# Side-chain edits in a minibinder against a MarR family regulator

The target was a MarR family transcriptional regulator from Pygmaiobacter massiliensis. Its site was largely helical, combining an N-terminal stretch, a C-terminal stretch and a polar patch from the middle of the chain.

Target sequence: MTKQQQLNAFLVRVFNDILRLEEQSLAHGPYKNLSVSEMHLLEAASRSEEPLTMTALARMLSISAGTLTVAVKALEQKGYLTRQKSEEDKRKVLVVLSDTAAGACEAHRRFHARMVEGVAGVLSEEELGTLVQALDALHGFFKSL

Starting binder, 75 residues in four helices: GPTFVEALERFRRRLQAVPEPSLQALYDLAIDFAGDLVDGSEDDQRKLIAFLPVLKEAASDSGKLPAFRRVIDAN

Predicted complex (target, then binder):
């Protein structure tokens, strides 16, 4: 295996391990009826200050309109969001997160913060500050996609 | 090799300088960052594990995690 292949395999393994921890966190918390993919959908939608259209959300998640419709319908039935027609353009359907969804997103952000803090025990204040700057840069980079 | 701070600052500067942002470019930079740390101290290598949850969170928050995972799998 080349050095790049070893690094890639390590990246894949860590991402899968984090996914398992997310599943455990959801299973042991108050939002047991959410899958990790549903949680990521809510989290992505929560980053927009204004409600996203179904079309915009599907684009953001890089999934088909049909796949998004199934997920959104399930989340609506569970009380995490509602679908509302846009007043500006009746052809557009907005995805509006509920207070329950806001609570789920906050809990998920706390889970990730605790995971980073658990690792940050080996980081100096300077190292942690640099890591936070990298996080900010990553958020900006993803917005530019 | 570079320290964790030096490697991470290099990653941040290069990320901000990508002329045409893409998930492949992000992957390439993440691998370069990991490569920088692998050549460092055992302590710096352990700190790579602190970076990866941050990368995953940013991808998830943007809704791009499945697409980014496909890029990882393709390489």
């Amino acid at each position: 295996m080349t050095k790049q292949q070893q690094l890639n395999a390590f990246l894949v393994r860590v991402f899968n391990d984090i996914l398992r921890l997310e599943e455990q966190s959801l299973a042991h918390g108050p939002y047991k009826n959410l899958s990790v993919s549903e949680m990521h959908l809510l989290e992505a939608a929560s980053r927009s200050e204004e409600p996203l259209t179904m079309t915009a959300l599907a684009r953001m998640l890089s999934i088909s309109a049909g796949t998004l419709t199934v997920a959104v319908k399930a989340l609506e039935q569970k009380g995490y969001l509602t679908r509302q027609k846009s007043e500006e353009d009746k052809r557009k359907v907005l995805v509006v997160l509920s207070d329950t969804a806001a609570g789920a997103c906050e809990a998920h952000r706390r889970f990730h913060a605790r995971m980073v803090e658990g690792v940050a025990g080996v980081l100096s204040e300077e190292e942690l500050g640099t890591l936070v700057q990298a996080l900010d840069a990553l958020h900006g980079f993803f917005k530019s996609l | 090799g570079p320290t964790f701070v030096e490697a991470l600052e290099r990653f941040r500067r290069r990320l901000q300088a990508v002329p045409e942002p893409s998930l492949q470019a992000l992957y390439d930079l993440a691998i370069d960052f990991a490569g920088d740390l692998v050549d460092g101290s055992e302590d710096d290598q352990r700190k790579l594990i602190a970076f990866l949850p941050v990368l995953k969170e940013a991808a998830s928050d943007s809704g791009k995690l499945p697409a980014f995972r496909r890029v990882i799998d393709a390489n």

All structures were predicted, and every effect was inferred by comparing modelled interfaces, without any measurement. Each mutant was made from and compared with the parent, the best design up to that point.

## Binder helices 3 and 4

Together, A50Y and L52D were expected to reduce affinity sharply, and the mutant could not be placed reliably on the target. Binder Ala50 had rested against target Val119, and binder Leu52 against target Phe10, Leu11 and Val14. Crowding by tyrosine or burial of the aspartate's charge could each have been responsible.

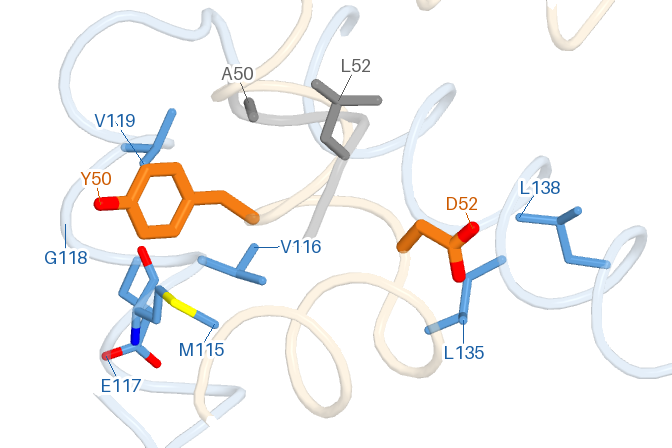
L52D and A50Y overlaid on the parent's pose near target Met115, Val119 and Leu135, with old side chains gray, new ones orange and target residues blue. Only one of the repeated predictions is pictured each time, with dashes for its possible hydrogen bonds; some don't hold up in repeat predictions, and the text doesn't count them.

E9Q with D61E was expected to enhance affinity, and this mutant became the parent. Binder position 9 only grazed target Thr130, before and after. Like the aspartate, binder Glu61 hydrogen-bonded to target His139 and lay near the like-charged Glu43, but it now packed against Glu43 and lacked the salt bridge to target Arg47. These contacts did not explain the gain, and neither edit was tested alone.

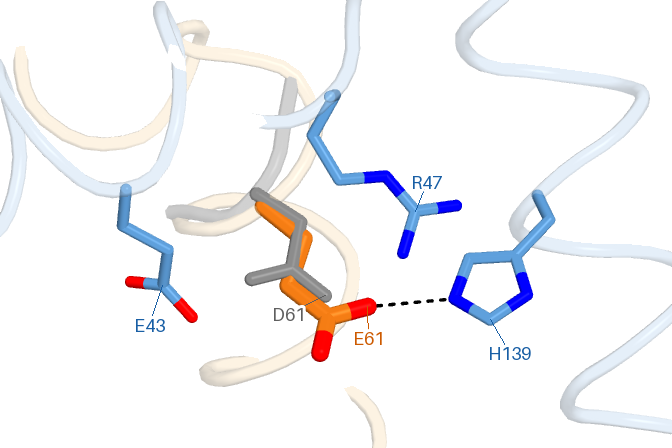
D61E with target Glu43, Arg47 and His139.

No appreciable change in affinity was predicted for R70K with D73E, so the parent was kept. Binder Arg70 had hydrogen-bonded to the backbone of target Ser62, while binder Asp73 had brushed target Val12. Neither replacement made a lasting contact, suggesting that these peripheral interactions mattered little.

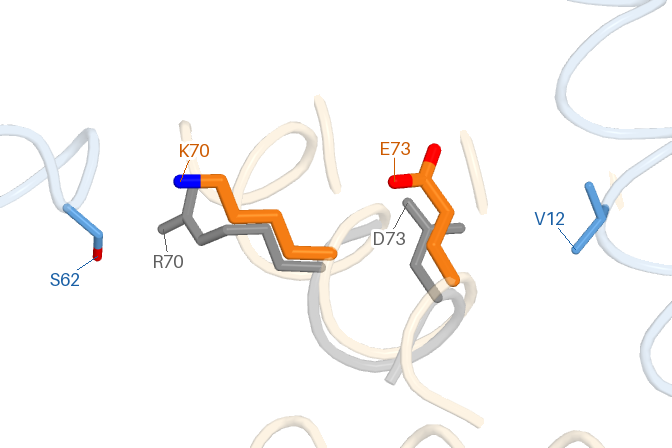
R70K and D73E with target Val12 and Ser62.

I72V was expected to reduce affinity and was discarded. Isoleucine at this position in binder helix 4 had touched target Leu11 and Phe15, whereas valine, one carbon smaller, reached only Phe15. Binder Tyr27 also lost contact with Leu11, so the hydrophobic packing there probably loosened.

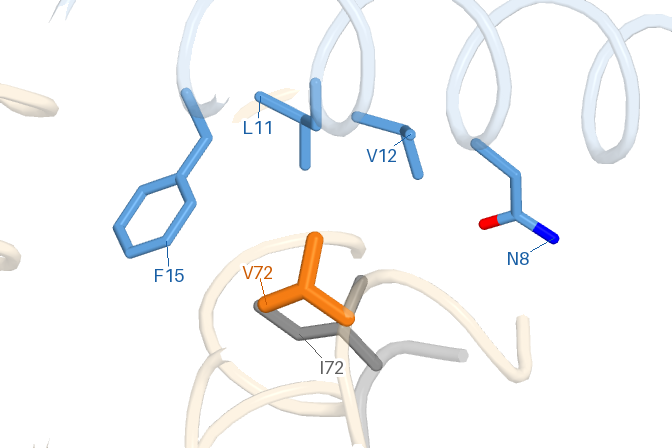
I72V with target Asn8, Leu11, Val12 and Phe15.

## The surfaces around target Phe141 and Phe15

A large reduction in affinity was expected from L15W with L55I. In binder helix 1, Trp15 kept the leucine's contacts with target Ala137, Leu138 and Phe141 and added a hydrogen bond to the Ala137 backbone. However, binder Arg12 and Gln16 lost Ala137, and binder Val18 lost Phe141, as though the bulky ring had displaced them. In helix 3, the β-branched Ile55 lost the leucine's packing on target Phe15 and Leu138. Either edit could have caused the drop, and neither was kept.

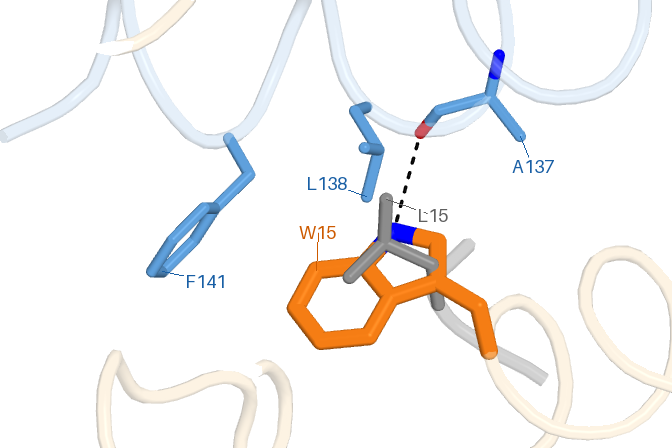
L15W with target Ala137, Leu138 and Phe141.

The pair P21E and N75L was also expected to reduce affinity greatly, leaving no dependable model of the complex. Binder Pro21, in the loop after helix 1, had lain on target Phe141, and the terminal Asn75 had scarcely reached target Asn8. Exchanging a rigid, nonpolar ring for a flexible acid seemed the likelier cause, although it was not isolated.

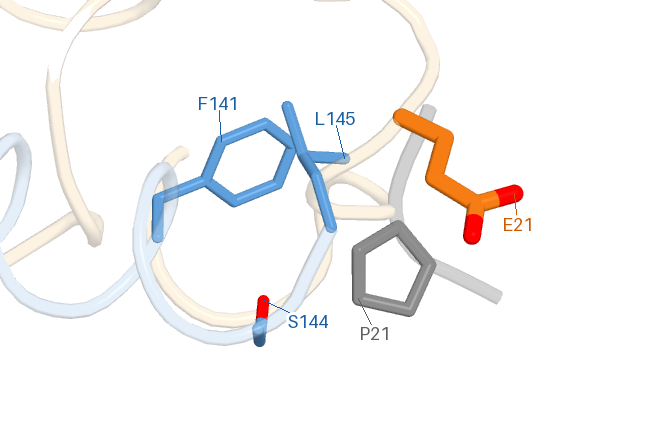
P21E overlaid on the parent's pose, with target Phe141, Ser144 and Leu145.

Combining S22R with Y27L was predicted to reduce affinity steeply, and the binding mode became uncertain. Binder Ser22 had sat at the fringe of target Phe141 and Leu145. Binder Tyr27, in helix 2, had hydrogen-bonded to target Asn8 and packed against Asn8 and Leu11. Leucine could not supply that bond, but a large cation beside the nonpolar patch may also have been unfavorable.

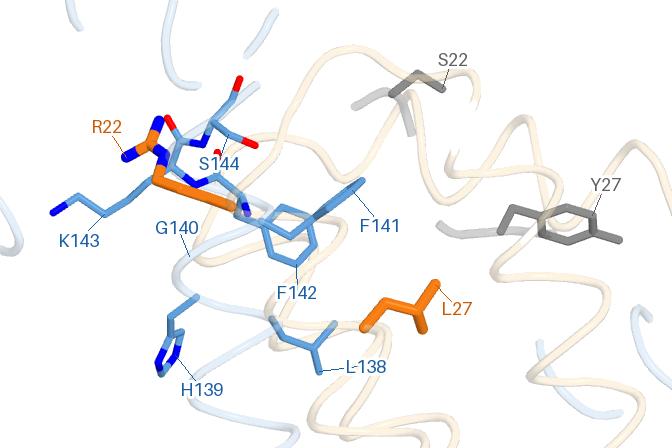
Y27L and S22R overlaid on the parent's pose, with target residues Leu138 through Ser144.

I72Q alone was expected to reduce affinity severely and gave no reliable placement. It put a polar amide where binder Ile72 had met target Leu11 and Phe15. Taken with the milder valine result, this suggested that the position needed both sufficient size and nonpolar character.

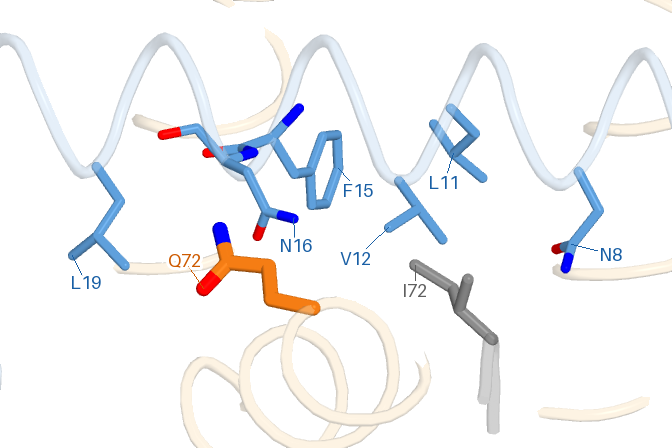
I72Q overlaid on the parent's pose, with target Asn8, Leu11, Val12 and Phe15.

A58M was expected to leave affinity about the same and was not adopted. Alanine in binder helix 3 had touched target Leu138 and Phe142, and methionine also reached Leu135 and His139. Meanwhile, binder Leu23, Val54 and Leu55 lost contact with target Phe142, Leu131 and Phe15, respectively, which may have cancelled any benefit.

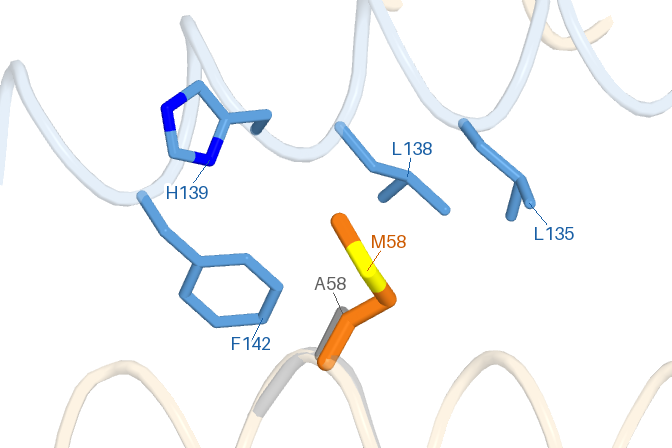
A58M with target Leu135, Leu138, His139 and Phe142.

## Binder helices 1 and 2 and their neighbors

For F4Q with L15F, the expectation was much reduced affinity, with no well-defined complex. Binder Phe4 had covered target Leu123 and Glu127, a nonpolar contact that glutamine would replace poorly. Phenylalanine at binder position 15, like tryptophan, may have been too bulky against target Ala137, Leu138 and Phe141. The two effects could not be separated.

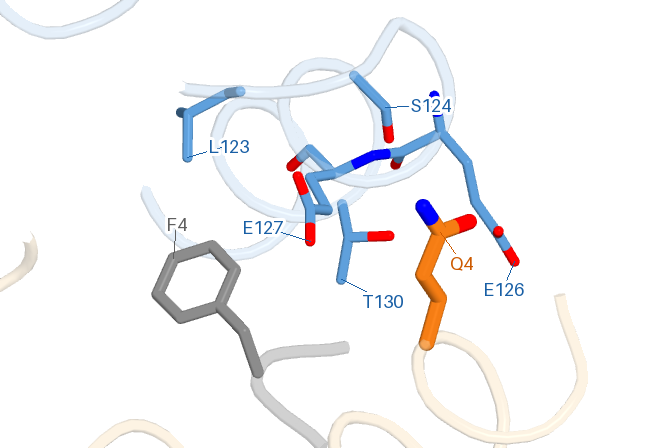
F4Q overlaid on the parent's pose, with target Leu123, Glu126, Glu127 and Thr130.

A34L was expected to enhance affinity and was carried into a new parent. Alanine in binder helix 2 had only skimmed target Leu7, and leucine extended toward Leu11 as well, though both contacts were slight. Elsewhere, binder Ile49 shifted from target Phe10 to Val119, and binder Ala50 gained target Leu123. The larger side chain may have filled spare room and adjusted the seating of helix 3.

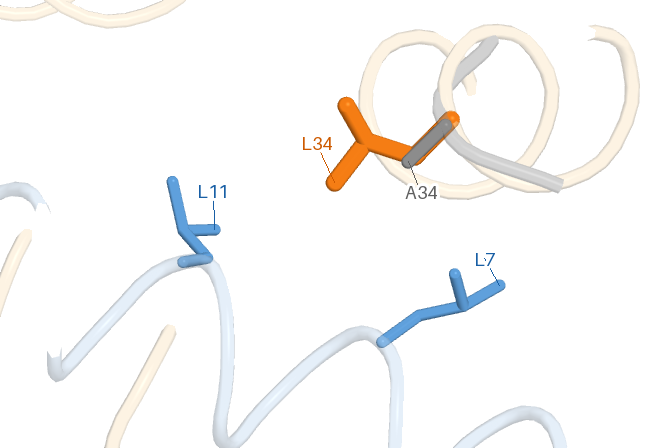
A34L with target Leu7 and Leu11.

Affinity was expected to be essentially unchanged by L15M with E57H, and the parent stood. The flexible, nonpolar Met15 of the binder preserved packing on target Ala137, Leu138 and Phe141. Binder His57 kept the glutamate's hydrogen bond and packing with target His112 while removing a negative charge near target Glu22 and Glu43. That relief brought no evident net benefit in this pairing.

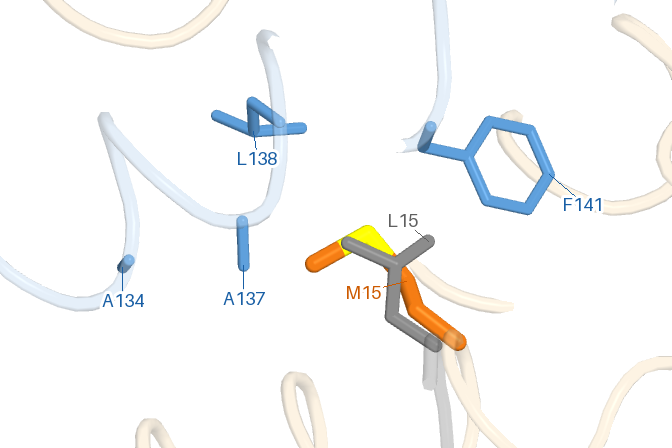
L15M with target Ala134, Ala137, Leu138 and Phe141.

L52V with A67N was expected to reduce affinity markedly, and its position on the target was unresolved. Binder Leu52 had nestled among target Phe10, Leu11 and Val14, whereas binder Ala67 had hardly met target Ser62. Valine, shorter and less suited to a helix, may have underfilled the pocket. As with L52D, however, a second edit prevented firm attribution.

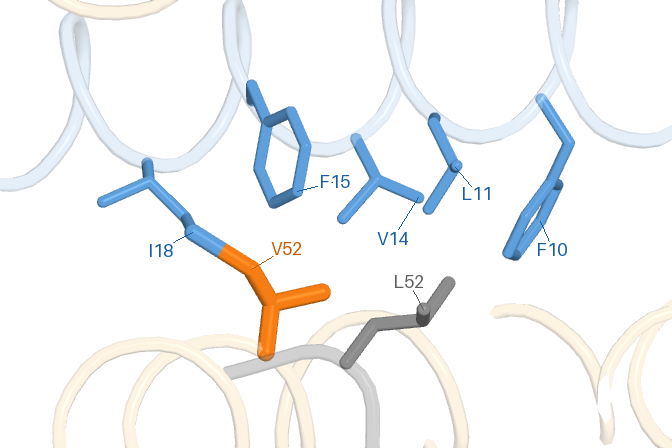
L52V with target Phe10, Leu11, Val14, Phe15 and Ile18.

## The acidic rim and the central contacts

On its own, K47N was expected to reduce affinity greatly, yielding no trustworthy arrangement of the two chains. Binder Lys47, in helix 3, had laid its aliphatic stem against target Leu123 and formed a salt bridge with target Glu127. Short, neutral asparagine presumably could do neither.

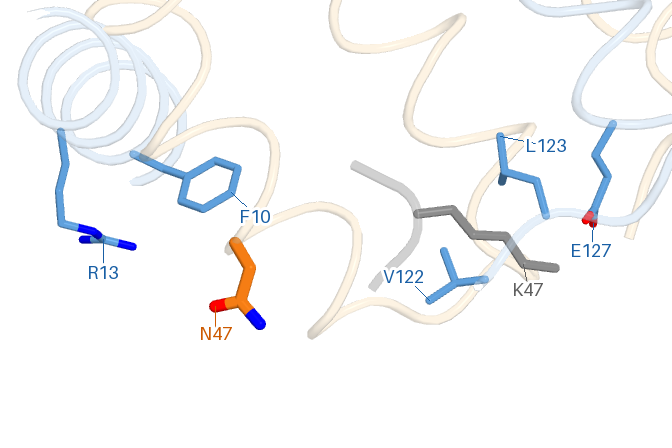
K47N overlaid on the parent's pose, with target Val122, Leu123 and Glu127.

A similarly large reduction in affinity was expected for V5R, again without a reliable complex. Binder Val5, in helix 1, had packed against target Glu126 and Glu127. Although arginine complemented their charge, it may have been too large for this close approach.

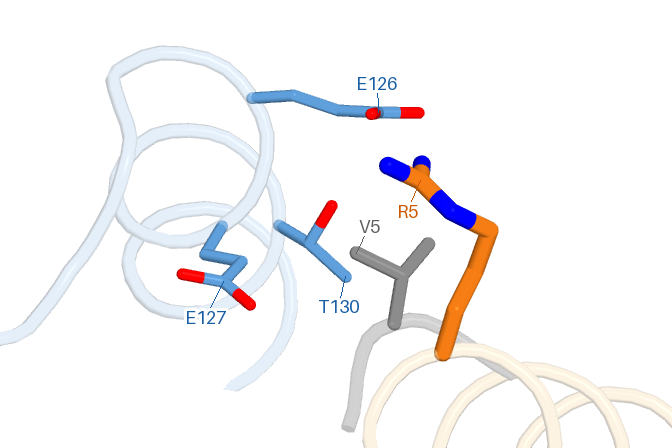
V5R overlaid on the parent's pose, with target Glu126, Glu127 and Thr130.

L15K was expected to reduce affinity drastically, and no convincing binding mode emerged. The edit put a charge on the binder where leucine had faced the nonpolar target residues Ala137, Leu138 and Phe141. Along with the methionine and aromatic mutants, this pointed to a preference for a medium-sized hydrophobic side chain.

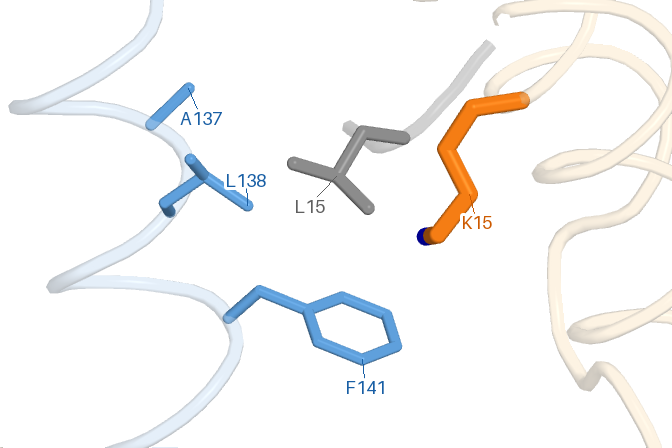
L15K overlaid on the parent's pose, with target Ala137, Leu138 and Phe141.

R69S had little expected effect on affinity and was not retained. Arginine in binder helix 4 had hydrogen-bonded to target Asn16, while serine made no persistent contact. That bond appeared dispensable, though a new one from binder Lys56 to the backbone of target Phe15 may have compensated.

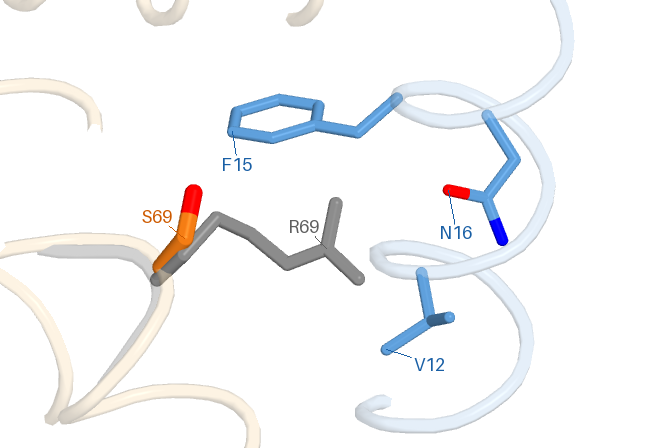
R69S with target Val12, Phe15 and Asn16.

P53V was expected to enhance affinity and was accepted. In the parent, binder Pro53 had packed on target Ile18, while valine engaged both Ile18 and Met115. Replacing proline also restored a backbone NH, which may have regularized helix 3. Among other shifts, binder Leu34 settled against target Leu11, binder Arg46 reached target Val122, and binder Arg12 hydrogen-bonded to target Gln133.

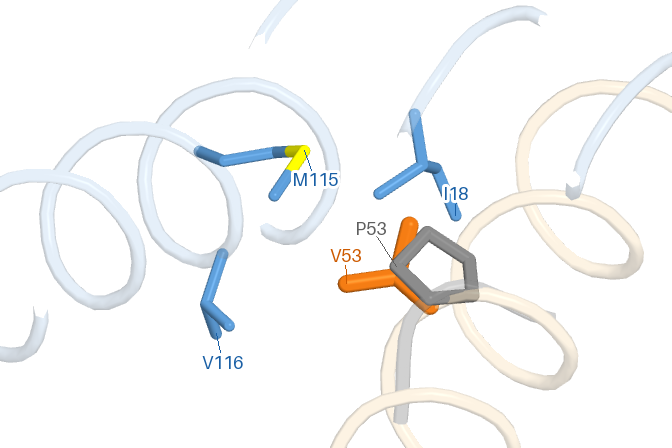
P53V with target Ile18, Met115 and Val116.

## The interface as a whole

The best design carried E9Q, A34L, P53V and D61E. Its interface was confidently modelled, and its affinity was expected to be greatly enhanced over that of the starting binder.

Final sequence: GPTFVEALQRFRRRLQAVPEPSLQALYDLAIDFLGDLVDGSEDDQRKLIAFLVVLKEAASESGKLPAFRRVIDAN

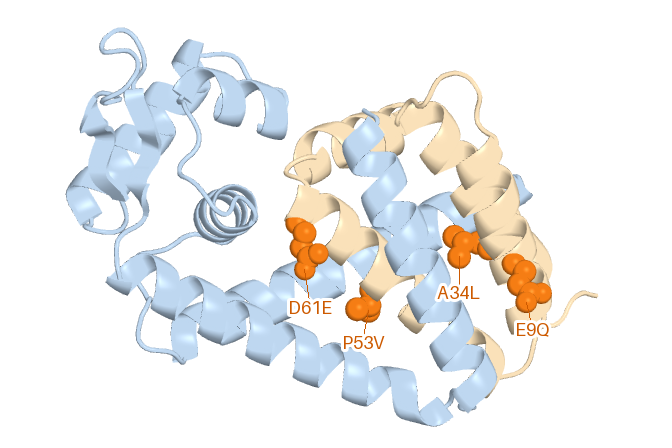
The final complex, with the target pale blue, the binder pale orange and side chains that differ from the start as orange spheres.

Overall, the predictions favored closely fitted nonpolar side chains on the target's hydrophobic surfaces. Single edits supported binder Ile72 against target Leu11 and Phe15, Leu34 near target Phe10 and Leu11, Val53 against target Ile18 and Met115, and an uncharged, hydrophobic residue at position 15 against target Leu138 and Phe141. At the acidic rim around target Glu127, they favored a long cation at binder position 47 but a compact valine at position 5.

Paired edits argued more tentatively for keeping binder Phe4, Pro21, Tyr27, Leu52 and Leu55, for leucine or methionine over aromatics at position 15, and for Gln9 together with Glu61. Binder positions 57, 58, 69, 70 and 73 tolerated the changes tried. The predictions disfavored polar or charged groups on the hydrophobic patches, shortening of well-packed side chains, and added bulk where the fit was already close.